The target was the probable small nuclear ribonucleoprotein E from Caenorhabditis.

Target sequence: MSQRKIQKVMVQPVNLIFRYLQNRTRVQIWLYEDVTHRLEGYIIGFDEFMNVVFDEAEEVNMKTKGRNKIGRILLKGDNITLIHAAAQEA

Starting nanobody, numbered sequentially along the chain: QLQLQESGPGLVKPSETLSLTCTVSGGSVSSSGYLWGWIRQPPGKGLEWIGHISYSGSTFYNPSLENRVTISVDTSKNQFSLKLSSVTAADTAVYYCARYEDSGGFLGPVDYRGQGTLVTVSS

Backbone model:
């Protein structure tokens, strides 16, 4: 049975977002109240409310590991629980 | 070709105000569609975003610094500036002035920056 609890980590807000944006680091975003899906992609912009323009975005199903490409989207800051660098791929 | 050049003191005493100026050549601080601002890199650490000012005068500052930061533009000199008050050793860093594209109120990545100037906070 998969883990049911959500771990929330306080992300250092603007400097971390800025570094990901500037370095074009592929990131994974954990969504508020949705533990079954996460988003991966590139941060290409943000505003003072931590709303994020997210490019080349994919929705990742955490049970099946299936991916659905969704392109460029705006994420409202209120829906973001955690942002971290995605795992490096070979 | 657009060039940005930082100027200002390299040594600042604790509790005083750090003051830097960026001189823009090969372009105009009044050009629409751009943001002008400052970033810094403390020794051994990652880049930190300080803030920016738009061509129309609107400002957006890092919340962790916003009560100590002022960024302003002098269009007659084609310059913009940083003032950071009440400095401590934690403010020691290489400071860069920078230009960003403005995408409808979203801060994009830096597309031009200066070569950087080390500012040391020390008594």
């Amino acid at each position: 049975m998969s883990q049911r609890k959500i771990q929330k980590v306080m992300v250092q807000p603007v400097n971390l977002i800025f570094r990901y944006l500037q370095n074009r680091t592929r990131v994974q975003i954990w969504l508020y109240e949705d533990v079954t899906h996460r988003l991966e992609g590139y941060i290409i912009g943000f505003d003072e409310f931590m709303n994020v323009v997210f490019d080349e975005a994919e929705e990742v199903n955490m049970k099946t590991k299936g991916r659905n490409k969704i392109g460029r989207i705006l994420l409202k800051g209120d829906n973001i629980t955690l942002i971290h660098a995605a795992a490096q791929e070979a | 070709q657009l060039q940005l050049q930082e100027s200002g003191p390299g040594l600042v005493k604790p509790s005083e105000t750090l003051s830097l100026t960026c001189t823009v050549s090969g372009g105009s601080v009044s050009s629409s569609g751009y943001l002008w601002g400052w970033i810094r890199q403390p020794p051994g650490k990652g880049l930190e975003w300080i803030g920016h000012i738009s061509y129309s005068g609107s400002t957006f500052y890092n919340p962790s610094l916003e009560n100590r930061v002022t960024i302003s533009v002098d269009t007659s000199k084609n310059q913009f500036s940083l003032k950071l008050s009440s400095v401590t050793a934690a403010d020691t860093a290489v400071y860069y002035c920078a230009r960003y594209e403005d995408s409808g109120g979203f801060l994009g990545p830096v597309d031009y920056r200066g070569q950087g100037t080390l500012v040391t906070v020390s008594s």

All structures were computed rather than measured, as was every verdict on whether a change strengthened, weakened or maintained binding.

The first candidate carried Y100F, in the binder's CDR3 loop, and its predicted affinity was higher. Tyr100 had rested against Phe18, on a helix of the target, and phenylalanine did the same. The contacts therefore did not explain the gain, though removing the hydroxyl may have made the ring easier to accommodate beside a nonpolar partner. This candidate became the incumbent, the best design so far and the base for further changes.

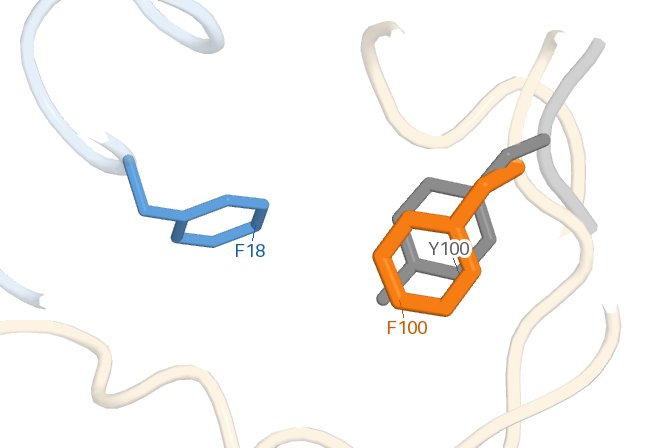
Y100F beside target Phe18, with the old side chain in gray, the new one in orange and the target residue in blue. In every panel, a dashed line is a polar contact in that particular model; only those that persist from model to model count as bonds in the text.

Farther along CDR3, V110L left predicted affinity about the same. Val110 had touched target Phe18 and Gln22 while its backbone hydrogen-bonded to Gln22. Leucine kept only the hydrogen bond, but binder Leu107 now reached Phe18, and the backbone of binder Gly108 bonded to Gln22. Those gains may have offset the losses. The incumbent stayed.

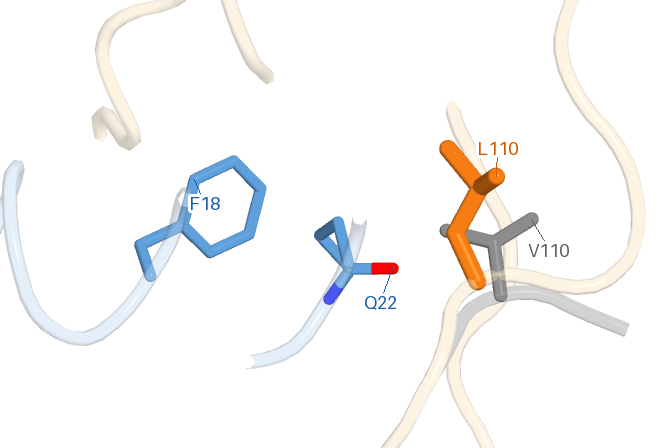
V110L with target Phe18 and Gln22.

L107V, in the same loop, was predicted to be harmless, but offered no advantage and was not kept. Both leucine and valine lay against Phe46, on a strand of the target, and both formed a backbone-to-backbone hydrogen bond with it. Such a bond needs no particular side chain, which probably helped the shorter residue serve as well.

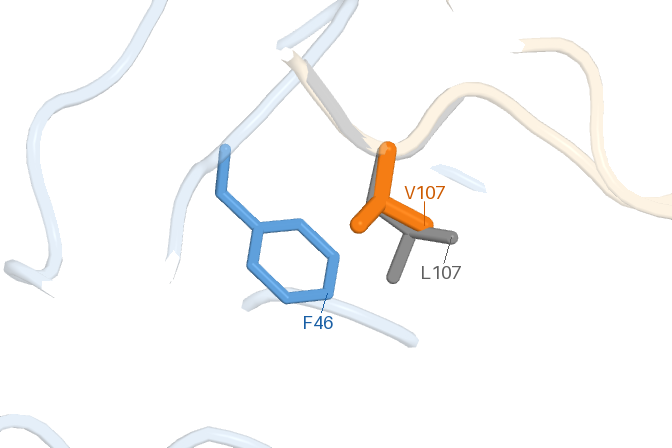
L107V next to target Phe46.

The change V110E was computed to be unfavorable. Glutamate held no steady contact with the target, giving up both valine's packing and its backbone bond to target Gln22. Elsewhere, binder Ser103 lost a hydrogen bond to the backbone of target Ile44. A charged group is costly to shield from water, and it likely made a poor neighbor for the target's Phe18.

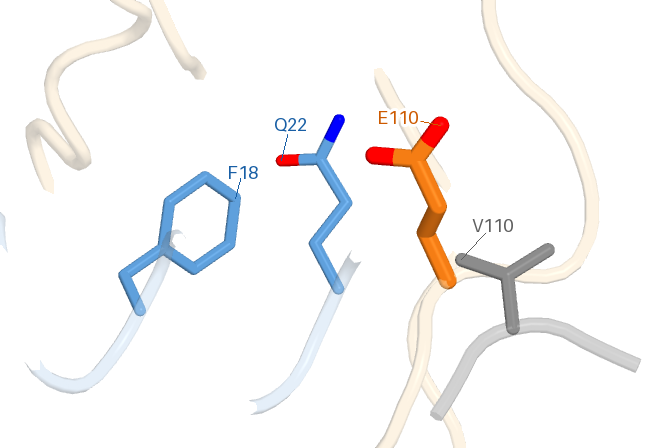
V110E shown with target Phe18 and Gln22.

With P109W, also in CDR3, predicted affinity was far lower. Pro109 had nestled against Leu21 on the target helix, whereas the tryptophan candidate could not be placed on the target with any confidence. That left no new contacts to interpret. The large indole may have lacked room, or the loop may have depended on proline's rigidity.

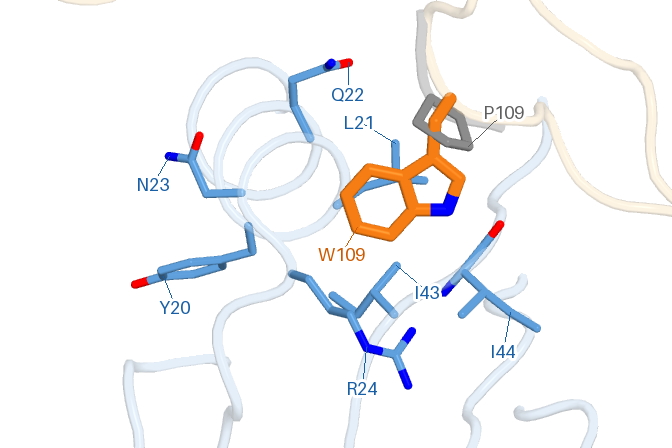
P109W laid onto the earlier design's pose, among target Tyr20, Leu21, Gln22, Asn23, Arg24, Ile43 and Ile44.

Back at binder position 100, F100H was computed to be neutral. Histidine leaned on target Phe18 just as phenylalanine had, suggesting that a compact ring could fill the role even when it was more polar. The incumbent retained Phe100.

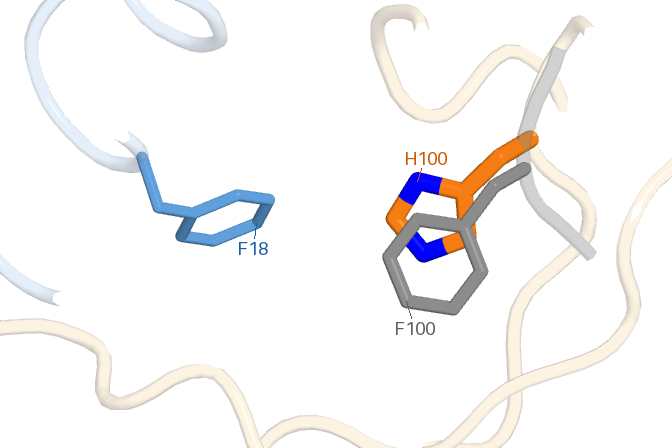
F100H alongside target Phe18.

The candidate with F100I roughly matched the incumbent in predicted affinity and did not replace it. Isoleucine had no lasting contact with target Phe18, and the bond from binder Ser103 to target Ile44 disappeared. In exchange, binder Leu107 met Phe18, and the backbone of binder Gly108 bonded to target Gln22. A ring at position 100 thus seemed dispensable when other parts of the loop made up the difference.

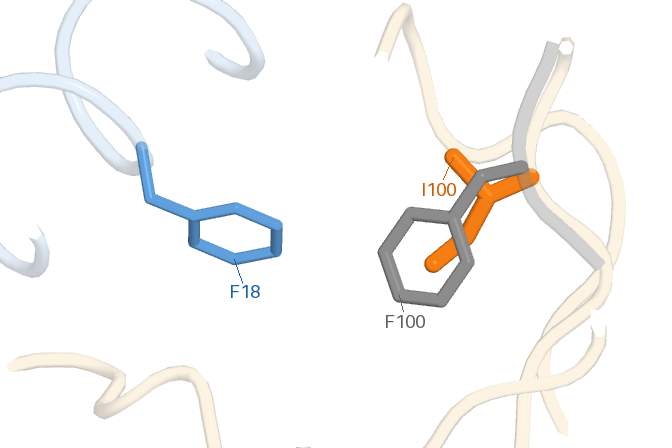
F100I shown with target Phe18.

F100W was predicted to be harmful. Where phenylalanine had sat against target Phe18, tryptophan only grazed that residue and target Gln22. Binder Leu107 gained contact with Phe18, while binder Ser103 lost its bond to target Ile44. Size offered one reading of this position: phenylalanine, histidine and isoleucine fared alike, and the larger tyrosine and tryptophan fared worse.

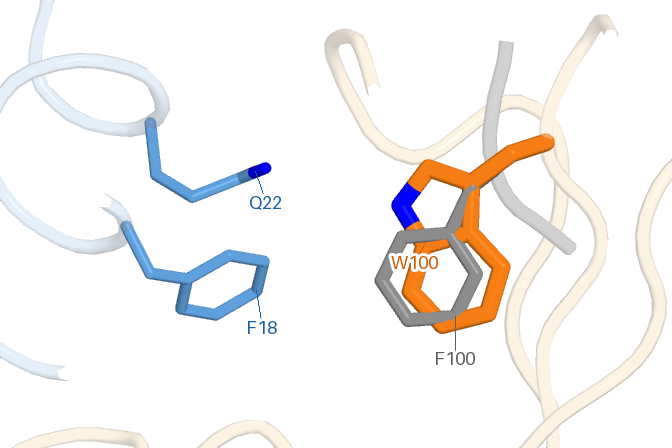
F100W with target Phe18 and Gln22.

Next came S103I, in CDR3, which was computed to be favorable. Serine's hydrogen bond to the backbone of target Ile44 gave way to nonpolar contacts with Ile44 and Val53, both on target strands. That bond had already vanished in some neutral candidates, so it was probably worth little, and covering hydrophobic surface appeared to be the better use of the position. The new incumbent carried Y100F+S103I.

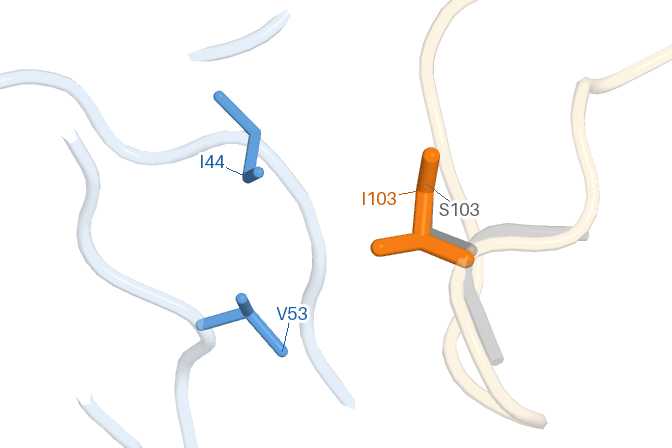
S103I beside target Ile44 and Val53.

On that background, V110Q gave lower predicted affinity. Glutamine merely brushed target Gln22, without valine's backbone bond or its contact with target Phe18. Binder Leu107 picked up Phe18, but binder Ile103 slipped off target Ile44. Since glutamine is uncharged, charge alone was unlikely to be what had made glutamate unsuitable here.

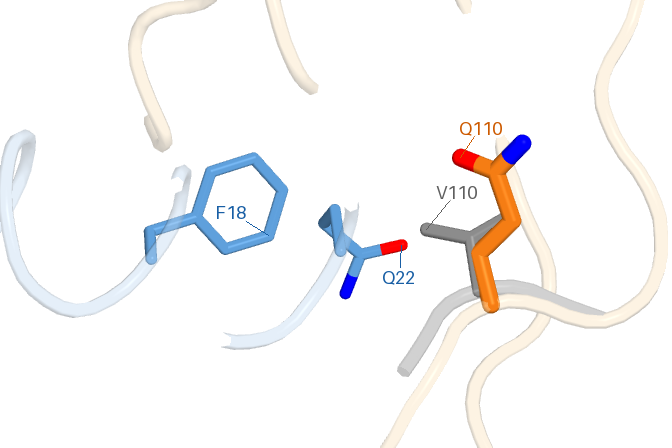
V110Q alongside target Phe18 and Gln22.

V110N, with a shorter amide, was computed to be unfavorable as well. Asparagine preserved the backbone bond to target Gln22 but lost valine's packing, and binder Ile103 again parted from target Ile44. Leucine had kept the same bond without a penalty, so the series suggested a preference for a nonpolar side chain at binder position 110.

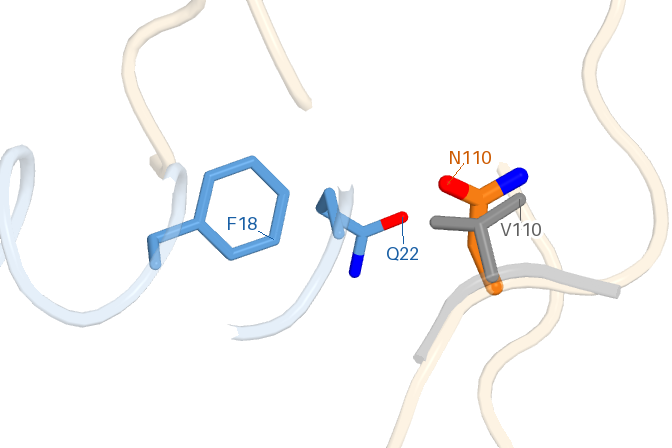
V110N with target Phe18 and Gln22.

L107V was then tried in the presence of Ile103, and predicted affinity was essentially unchanged. Valine reproduced both of leucine's interactions with target Phe46, the packing and the bond between backbones. Binder Ile103 lost touch with target Ile44 here too, so that loss alone did not reliably signal a weaker candidate. Leu107 stayed in the incumbent.

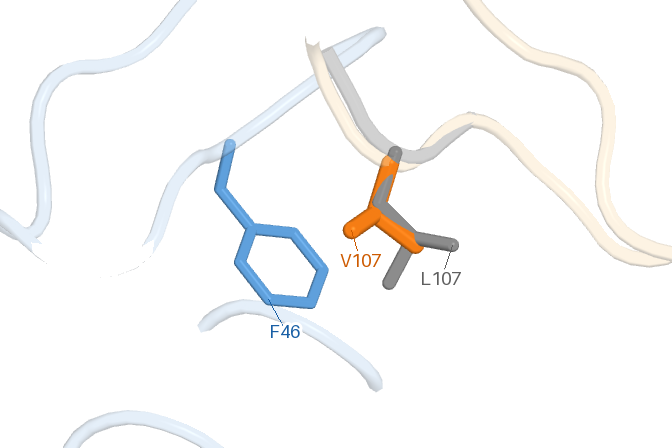
L107V shown with target Phe46.

The change P109N was predicted to be harmful. Asparagine still lay against target Leu21, as proline had, so no lost contact accounted for the result. Proline restricts the backbone and presents a small nonpolar ring, and either property might explain why it outperformed both asparagine and tryptophan.

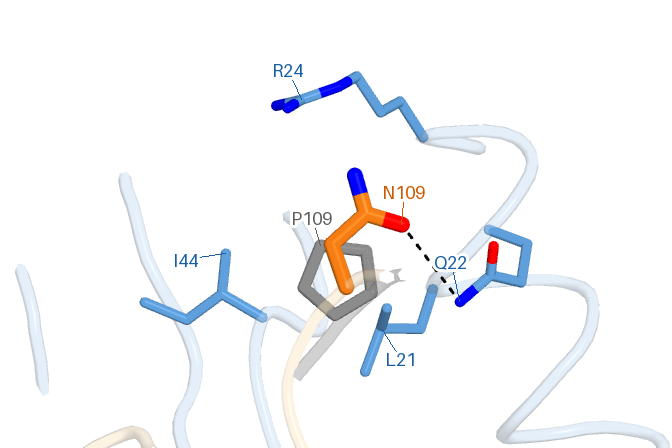
P109N among target Leu21, Gln22, Arg24 and Ile44.

One residue earlier in CDR3, G108R was computed to be strongly unfavorable. Gly108 had made only glancing contact with target Leu21 and Ile44, yet with arginine there, no reliable arrangement of the complex emerged. A long, charged side chain plausibly had nowhere to go near those two hydrophobic residues.

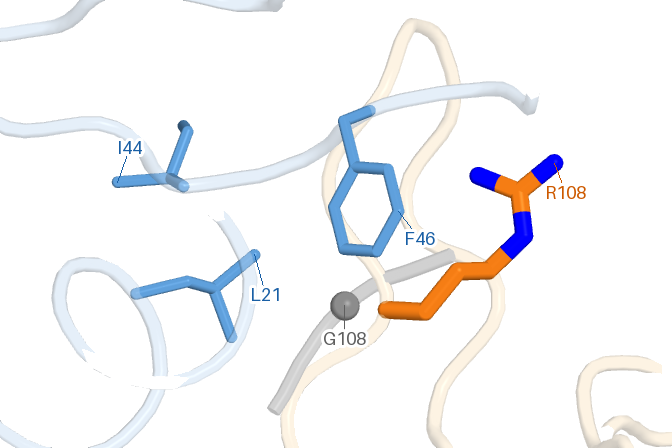
G108R laid onto the earlier design's pose, with target Leu21, Ile44 and Phe46.

G108A added just a methyl group, and predicted affinity was again far lower. Alanine skimmed target Leu21 and Ile44 much as glycine had, and binder Ile103 lost its contact with Ile44. These differences hardly explained so large a drop. Taken with arginine, the result suggested that the loop needed either glycine's tiny size or a backbone conformation that other residues adopt poorly.

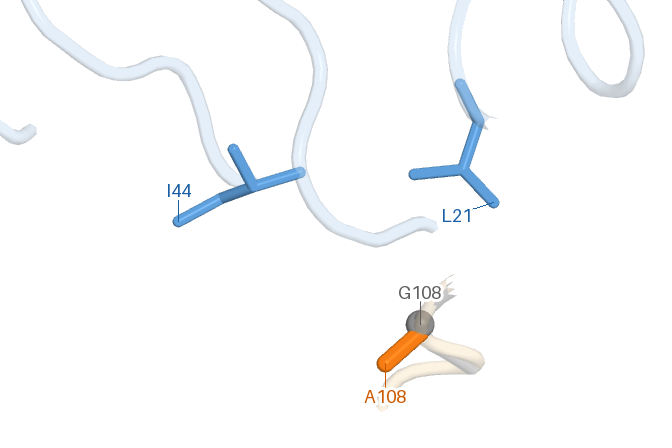
G108A next to target Leu21 and Ile44.

Over in CDR2, F60S was predicted to be helpful. The incumbent's Phe60 had pressed against two acidic target residues, Asp47 and Glu48, whereas serine formed a hydrogen bond to that Glu48, in a target loop. A small hydroxyl group probably suited this polar patch better than a hydrophobic ring. In CDR3, meanwhile, Leu107 gained contact with target Phe18, and the Gly108 backbone bonded to target Gln22. The incumbent became Y100F+S103I+F60S.

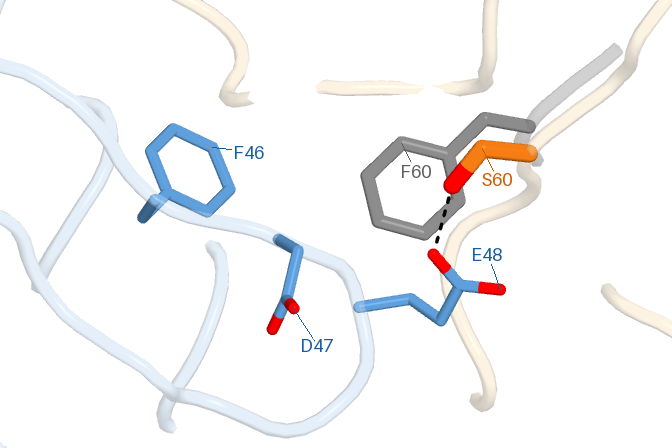
F60S beside target Phe46, Asp47 and Glu48.

With I103V, predicted affinity stayed about level. In this incumbent, Ile103 contacted only target Ile44, and valine did likewise, suggesting that a smaller branched hydrophobic residue was enough. The contacts just gained by binder Leu107 and Gly108 disappeared at no evident cost. The change was not carried forward.

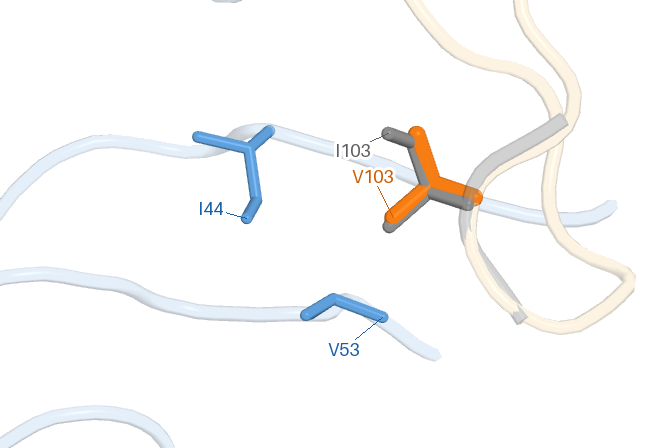
I103V with target Ile44 and Val53.

The best design of the series was therefore F60S+Y100F+S103I. Its predicted affinity was far higher than that of the start, and its interface was modelled with confidence.

Final sequence: QLQLQESGPGLVKPSETLSLTCTVSGGSVSSSGYLWGWIRQPPGKGLEWIGHISYSGSTSYNPSLENRVTISVDTSKNQFSLKLSSVTAADTAVYYCARFEDIGGFLGPVDYRGQGTLVTVSS

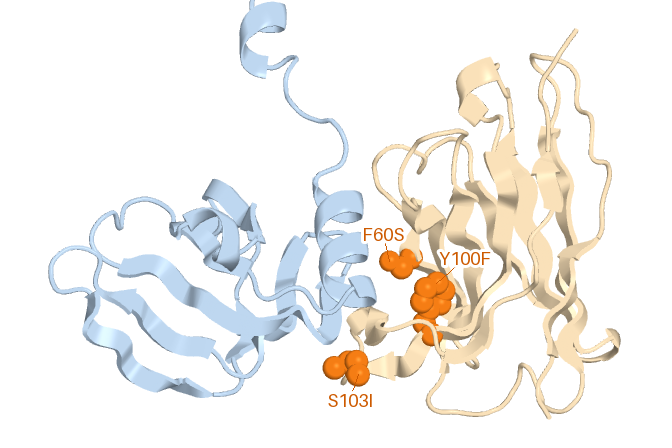
The whole final complex, with the target in pale blue, the binder in pale orange and the side chains changed by F60S+Y100F+S103I as orange spheres.

Overall, the predictions favored a binder that covered the target's helix and nearby strands with nonpolar side chains. In the framework, Ile39, Leu47 and Trp49 gathered around target Phe18, while Asn62 and the backbones of Leu47 and Trp49 supplied hydrogen bonds to target Asn15 and Arg19. In CDR3, Phe106 lay across target Gly45, Phe46, Asp47, Val53 and Leu74. None of these binder positions was varied, so their importance was inferred from contacts alone.

Among the binder positions that were varied, the predictions favored phenylalanine, histidine or isoleucine at 100, isoleucine or valine at 103 against target Ile44, and leucine or valine at 107, with its backbone paired to target Phe46. They also favored glycine at 108, proline at 109, valine or leucine at 110, and serine over phenylalanine at 60, facing target Glu48. What they disfavored was a larger aromatic residue at 100, serine at 103, a polar or charged side chain at 110 and, most sharply, disturbing the Gly108–Pro109 pair.